# Binding a bacterial HxlR-type helix-turn-helix domain

This site poses a mixed chemical problem: a loop containing isoleucine and two prolines offers nonpolar surface, while nearby strands and helices display positively charged side chains. A binder must accommodate both.

The target is a bacterial HTH hxlR-type domain-containing protein: MKQQCFEDICGCTVESCPITYSMKMIGGKWRPIIIMRIAQNINRFGVLHRGIDGISKNMLTRELRDLEKNDIISRKIYAEIPPRVEYSLTKKGKTLVPVFDMLNDWALDYIK

The starting design is a 72-residue minibinder: SSKKERVAMRFTEMQEEFLVEEGMSKKGARAYKKRAAKYLEKQSLKEIIKLFRQFLDNNPYDVDEEDEELLQ

A model of the two together, with the target as the first chain:
């Protein structure tokens, strides 16, 4: 287990906490489910929008833009007619899958 | 001009703009637009409208009143 996370509990500032950084990048209502759906090859805007209950097009647009900016997902555009856009996890994004699996396992004990 | 021609023109314009916004060179996007126009000439109006709505659904576009009227 890495000592740096526990040093944040004992003496690190909020600004330097790796856990705080992680939550800024991948936390919130929508980002985890978007990432995991893309990992499952549900990876086009329309399918994501229809498949995530309650998300607006505007919110999905913002979340996808932020995830791309943070190098968690990438866009690929196919110049067919009409153009097709697909999202995929980057190398960095793929490393998050086991992290979310562990969060899911932890949460299952408490979700009703 | 016919409704098919108007729908196809608007659709290819949006595709060109989309590709430029996504980083394609203007020269490349113009070449794409010509290819897309040729392809759509061979399609029925019904098929063009279907493709246009699929493109809008798969991208974060709001359909304005003029475009919605055109797609009726």
């Amino acid at each position: 287990m890495k000592q740096q996370c526990f040093e944040d509990i004992c003496g690190c500032t909020v600004e330097s906490c790796p856990i705080t950084y992680s939550m800024k990048m991948i936390g919130g209502k929508w980002r985890p489910i978007i990432i995991m759906r893309i990992a499952q090859n549900i990876n086009r805007f329309g399918v994501l929008h229809r498949g995530i209950d309650g998300i607006s097009k505007n919110m999905l647009t913002r979340e996808l833009r932020d995830l791309e900016k943070n190098d968690i997902i990438s866009r690929k555009i196919y110049a067919e007619i009409p153009p097709r856009v697909e999202y995929s996890l980057t190398k960095k994004g793929k490393t998050l899958v086991p992290v979310f699996d562990m969060l899911n396992d932890w949460a299952l004990d408490y979700i009703k | 001009s016919s409704k098919k021609e108007r729908v196809a023109m608007r659709f290819t314009e949006m595709q060109e703009e989309f590709l430029v916004e996504e980083g394609m060179s203007k020269k490349g996007a113009r070449a794409y637009k010509k290819r897309a126009a040729k392809y759509l000439e061979k399609q029925s109006l019904k098929e063009i409208i279907k493709l246009f709505r699929q493109f809008l659904d798969n991208n974060p576009y709001d359909v304005d009143e003029e475009d919605e009227e055109l797609l009726q």

Every structure here, and every gain, loss or tie, is computed rather than measured. Each candidate is compared with the parent sequence, the best design so far. All edits are to the binder.

## The target's strands and basic side chains

Problem: What does E22N do in helix 1?

Solution: The predicted effect is positive, and the edit is kept. Glu22 forms a salt bridge with target Arg75 and packs against Ile77. Asn22 hydrogen-bonds to Arg75 and packs against Arg75, Ile77 and Val85, suggesting that broader contact outweighs the charge pair. Binder Asn58 also gains a backbone hydrogen bond with target Gly46.

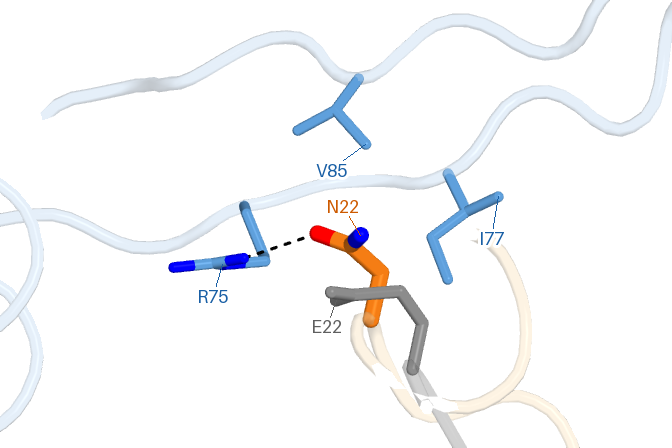
E22N beside target Arg75, Ile77 and Val85, with the old side chain gray, the new one orange and target residues blue. Dashes in these pictures mark polar contacts in a single prediction; the text goes by what most predictions agree on, which may be fewer bonds.

Problem: How does N22G compare?

Solution: It is predicted to destabilize the complex, so Asn22 stays. Lacking a side chain, glycine only grazes target Arg75 and Ile77, and the Gly46 bond disappears too.

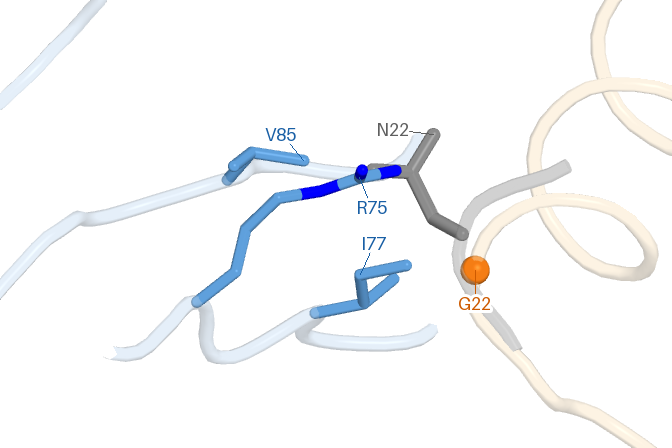
N22G with target Arg75, Ile77 and Val85.

Problem: What follows from E21D/D57N, in helices 1 and 3?

Solution: The pair is predicted to stabilize the complex and is carried forward. Neither Glu21 nor Asp21 holds a steady contact. Position 57 trades its salt bridge with target Arg50 for a hydrogen bond from its backbone, while binder Asp62 gains a salt bridge with target Lys57. Neither edit can be credited alone.

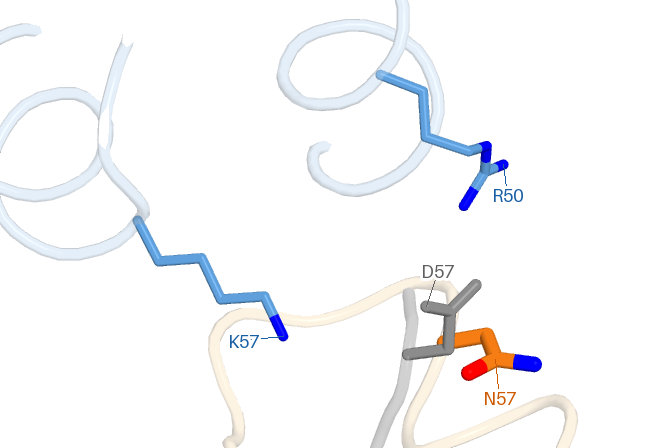
D57N with target Arg50 and Lys57.

Problem: What is the effect of N22M?

Solution: The predicted effect is positive, and Met22 joins the parent sequence. Its backbone now provides the hydrogen bond to target Arg75, while its flexible, nonpolar side chain lies against Arg75, Ile77 and Val85. Binder Asp21 gains a salt bridge and a backbone hydrogen bond to target Arg65, which may contribute.

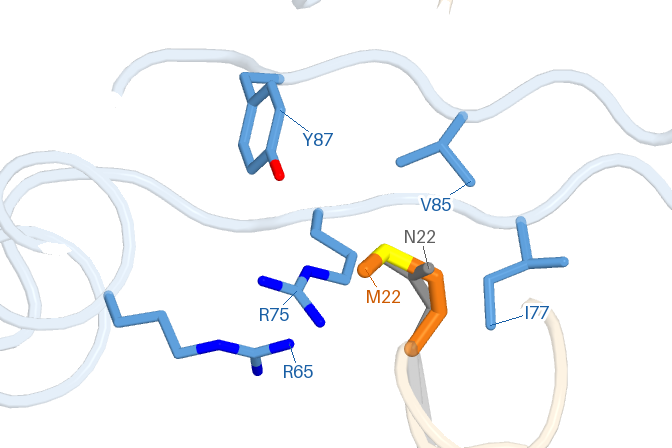
N22M with target Arg65, Arg75, Ile77, Val85 and Tyr87.

## The proline loop and its flanks

Problem: How does Y32R/D62W, in helix 2 and the loop after helix 3, fare?

Solution: A strongly negative predicted effect rules it out. Tyr32 covers target Ala79, Glu80, Ile81 and Pro83; Arg32 hydrogen-bonds to the loop's backbone but packs only against Ala79 and Pro83. Trp62 rests on the target's Asn58, giving up the Lys57 salt bridge. Either loss could be responsible.

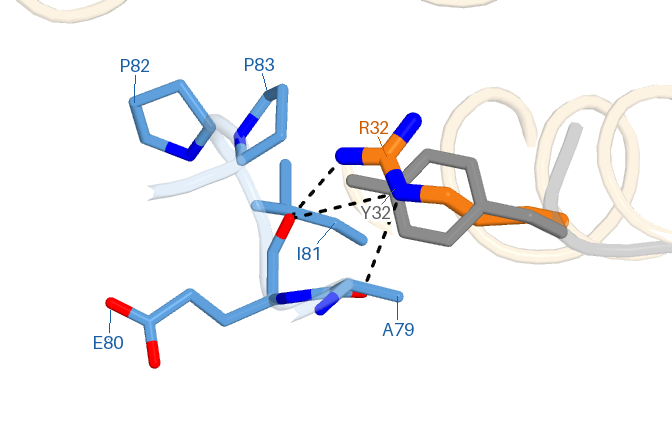
Y32R with target Ala79, Glu80, Ile81, Pro82 and Pro83.

Problem: What happens with M22Y?

Solution: It is predicted to destabilize the complex, and Met22 remains. Tyrosine packs against the same three target residues, but the backbone hydrogen bonds from binder positions 22 and 21 to Arg75 and Arg65 vanish. The rigid ring may hold this segment away from the target.

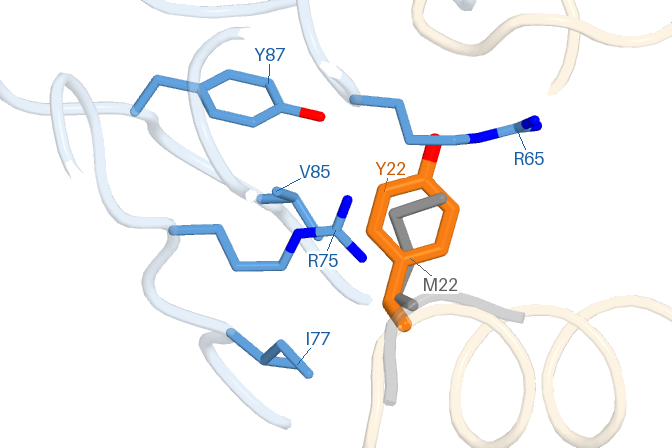
M22Y with target Arg65, Arg75, Ile77, Val85 and Tyr87.

Problem: What does F11R/Y39F do in helices 1 and 2?

Solution: This candidate is predicted to destabilize the complex greatly and is dropped. Phe11 packs against target Pro82, whereas Arg11 hardly reaches Ile81 or Pro82. Phe39 retains tyrosine's contact with target Ile81. Losing the ring at 11 is the likelier cause, though the edits are not separated.

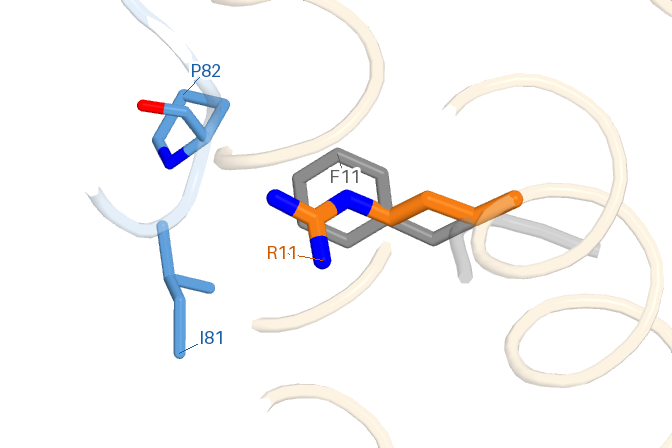
F11R with target Ile81 and Pro82.

Problem: How does Y61P, in the loop after helix 3, compare?

Solution: Its predicted effect is positive, so it enters the parent sequence. Tyr61's backbone hydrogen bond to target Lys57 gives way to a glancing contact, while binder Asp62 now packs against that lysine. Proline restricts the backbone and may help position Asp62.

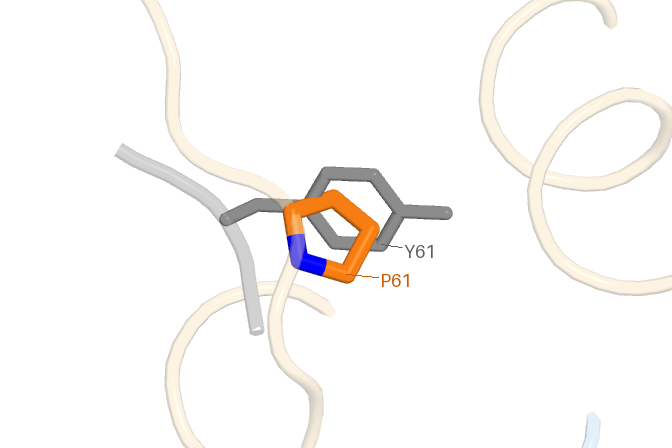
Y61P, with no target residue near enough to be drawn.

Problem: What is the effect of F11Y?

Solution: The predicted effect is negative, and Phe11 stays. Tyrosine packs against target Ile81 instead of Pro82. The added hydroxyl seems to displace the ring from the proline, whose nonpolar face suits aromatic packing.

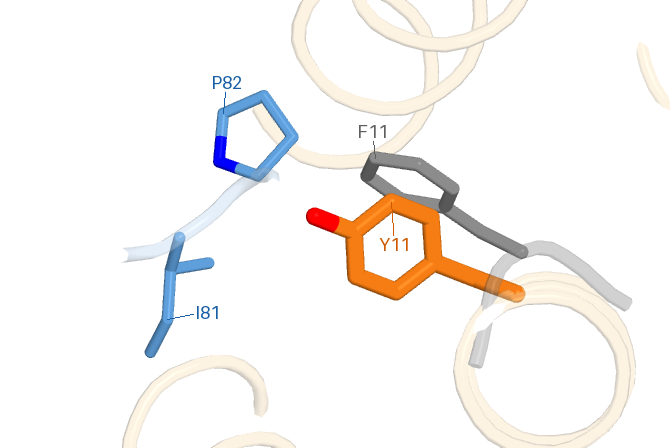
F11Y with target Ile81 and Pro82.

Problem: What comes of the loop edits G23A/P60R?

Solution: They are predicted to destabilize the complex severely and are discarded. Ala23 loses glycine's faint contact with target Ile77, and Arg60, like Pro60, packs against target Phe45. Binder Asp21 loses its backbone bond to Arg65, and Asp62 its packing on Lys57. Both edits could reshape their loops, so the cause is unresolved.

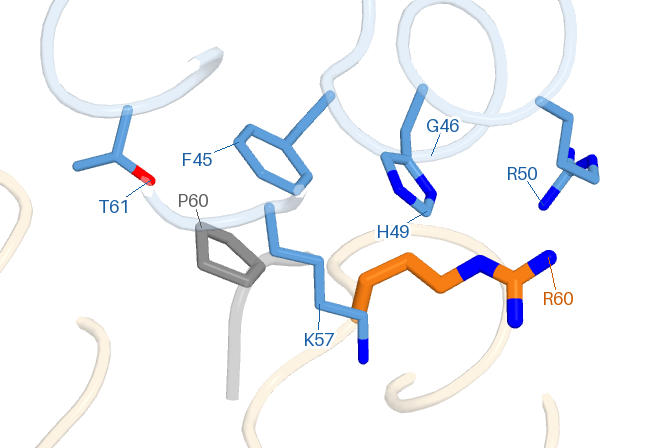
P60R with target Phe45, Gly46, His49, Arg50, Lys57 and Thr61.

Problem: How does Y32H fare?

Solution: The predicted effect is about neutral, so Tyr32 stays. Histidine keeps the hydrogen bond to target Glu80's backbone and the packing against Ala79 and Pro83, but no longer packs against Glu80 or Ile81. A smaller ring apparently suffices.

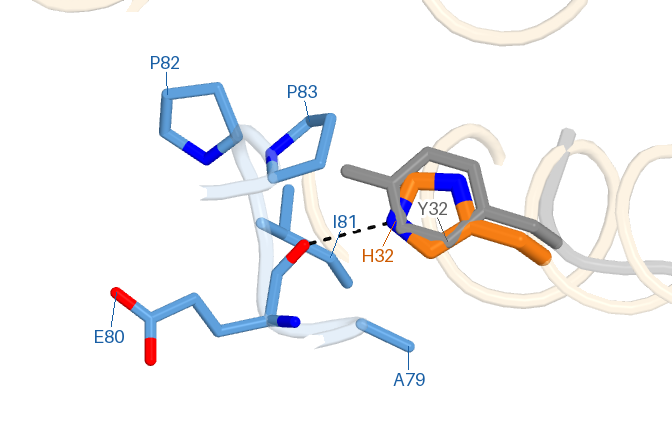
Y32H with target Ala79, Glu80, Ile81, Pro82 and Pro83.

## Arg44 and the neighbouring surfaces

Problem: What does N58D do in helix 3?

Solution: Predicted stability is essentially unchanged, and the edit is not adopted. Asp58 retains asparagine's packing against target Arg44 and backbone bond with Gly46, adding a salt bridge to Arg44. The cost of stripping water from the charges may offset their attraction.

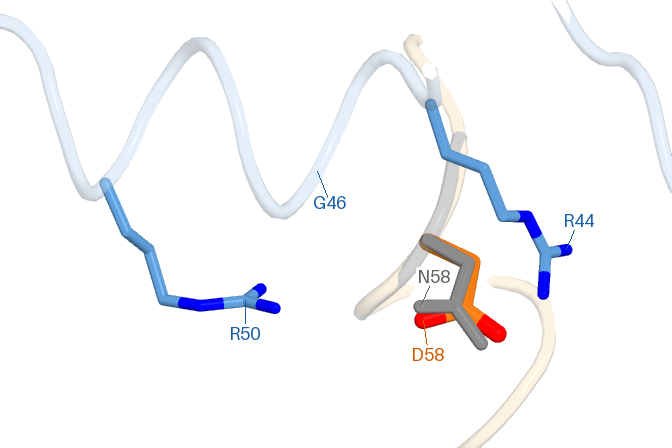
N58D with target Arg44, Gly46 and Arg50.

Problem: What follows from F55Y in helix 3?

Solution: The predicted effect is strongly negative, so Phe55 remains. Both rings pack against target Pro82 and Pro83, so the contacts do not explain the result. Perhaps the hydroxyl is buried without a partner.

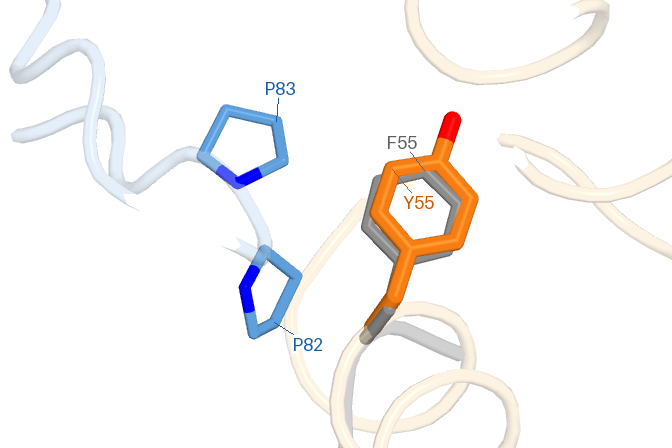
F55Y with target Pro82 and Pro83.

Problem: How does F11K/D21E compare?

Solution: It is predicted to destabilize the complex greatly and is rejected. In the parent sequence, Phe11 rests on target Pro82 and Asp21 pairs with target Arg65. The candidate cannot be placed reliably on the target, so its contacts are unknown. The result fits the other Phe11 replacements, but D21E may contribute.

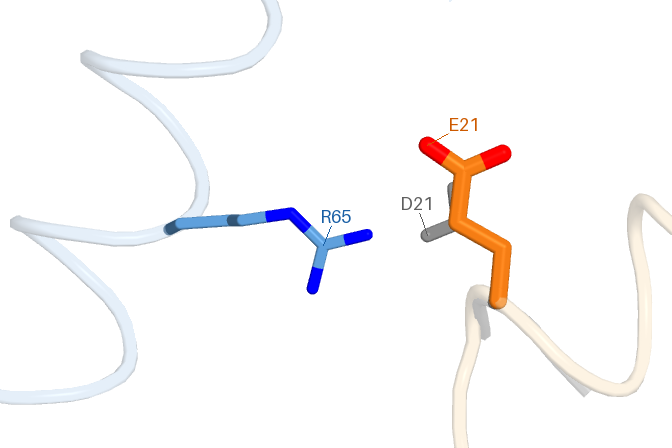
D21E with target Arg65, the candidate overlaid on the parent sequence's pose.

Problem: What happens with M22Q?

Solution: The predicted effect is roughly neutral, leaving Met22 in place. Glutamine likewise hydrogen-bonds to target Arg75 and packs against Arg75, Ile77 and Val85. Length and flexibility seem to matter more than a nonpolar tip.

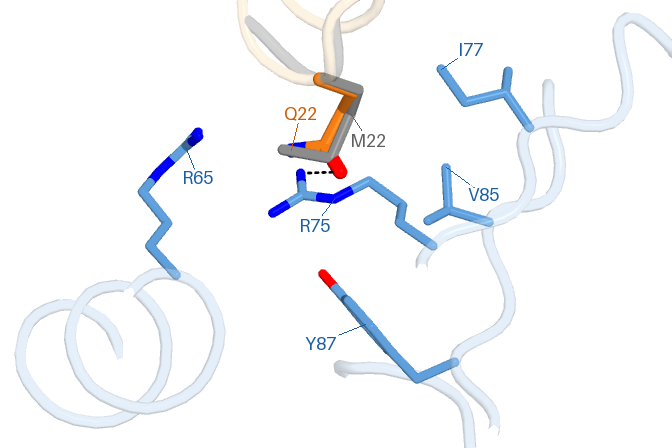
M22Q with target Arg65, Arg75, Ile77, Val85 and Tyr87.

Problem: What is the effect of N58K/D62L?

Solution: The pair has a large negative predicted effect and is set aside. Lys58 keeps asparagine's contacts but brings a positive charge close to target Arg44. Leu62 loses both the salt bridge and the packing with target Lys57. Each plausibly weakens the fit to this basic surface.

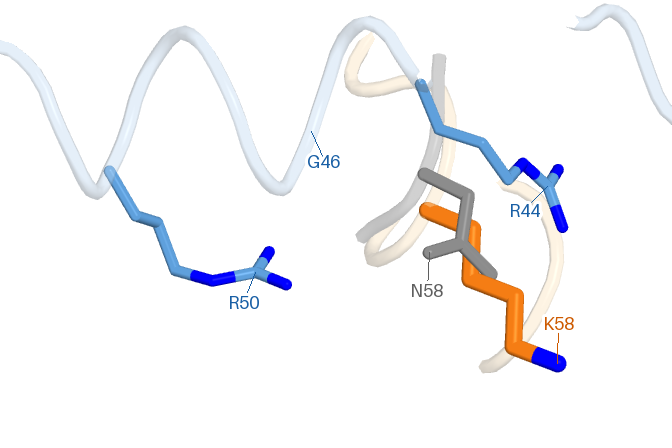
N58K with target Arg44, Gly46 and Arg50.

Problem: How does M24N/F55D, in a loop and helix 3, fare?

Solution: It is predicted to destabilize the complex sharply, and the parent sequence stands. Position 24 only brushes target Ile77 either way. Asp55 contacts target Pro82 but loses Pro83, and the Asp21 salt bridge to target Arg65 disappears. A charge against the prolines is the likelier cause, though it is not tested alone.

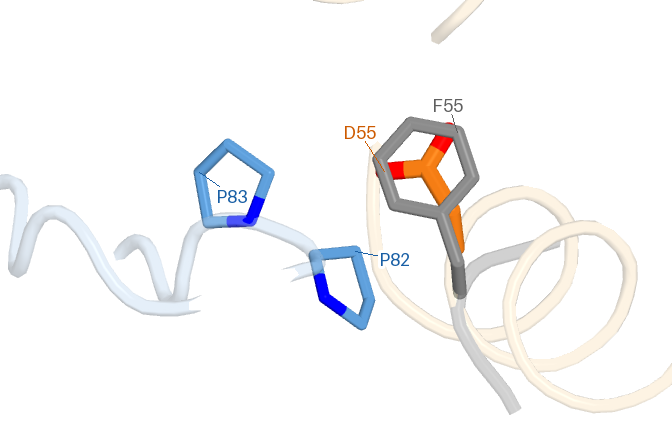
F55D with target Pro82 and Pro83.

Problem: What does the loop edit N59E do?

Solution: Its predicted effect is close to neutral, so Asn59 stays. Asparagine only skims the target, whereas glutamate forms a salt bridge with Arg44 and a hydrogen bond to Val85's backbone. These new contacts bring no evident benefit.

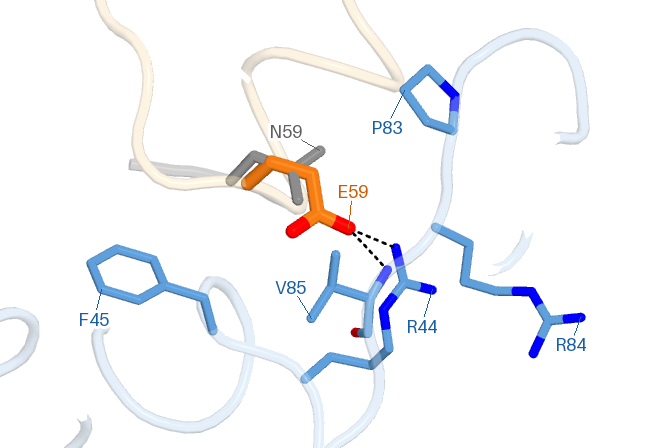
N59E with target Arg44, Phe45, Pro83, Arg84 and Val85.

## What this target wants

The best design carries E21D/E22M/D57N/Y61P and is predicted to form a far more stable complex than the start, with a confidently modelled interface: SSKKERVAMRFTEMQEEFLVDMGMSKKGARAYKKRAAKYLEKQSLKEIIKLFRQFLNNNPPDVDEEDEELLQ

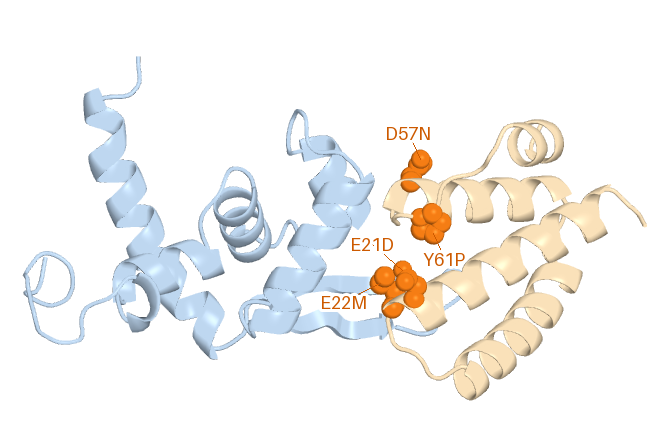
The final complex, with the target pale blue, the binder pale orange and side chains that differ from the start as orange spheres.

The predictions favor a largely nonpolar cradle for the target's Ile81, Pro82 and Pro83, centred on phenylalanines at binder positions 11 and 55. Tyrosine or histidine serves at 32, bonding to target Glu80's backbone. Binder Gln15, Phe18, Leu19, Arg35, Ala36, Tyr39 and Leu51 also line this loop, though none is tested alone.

Against target Arg75, Ile77 and Val85, the predictions favor a flexible, uncharged methionine or glutamine at 22. Binder Asp21 and Asp62 pair with target Arg65 and Lys57, with proline preferred to tyrosine at 61. Binder Asn57, Asn58 and Pro60 meet target Arg50, Gly46 and Phe45, while extra salt bridges to Arg44 offer no clear gain.

The predictions argue against tyrosine at 11 or 55, and glycine or tyrosine at 22. Less certainly, because the evidence comes from paired edits, they disfavor charges against the prolines, a positive charge beside target Arg44 and removal of binder Asp62.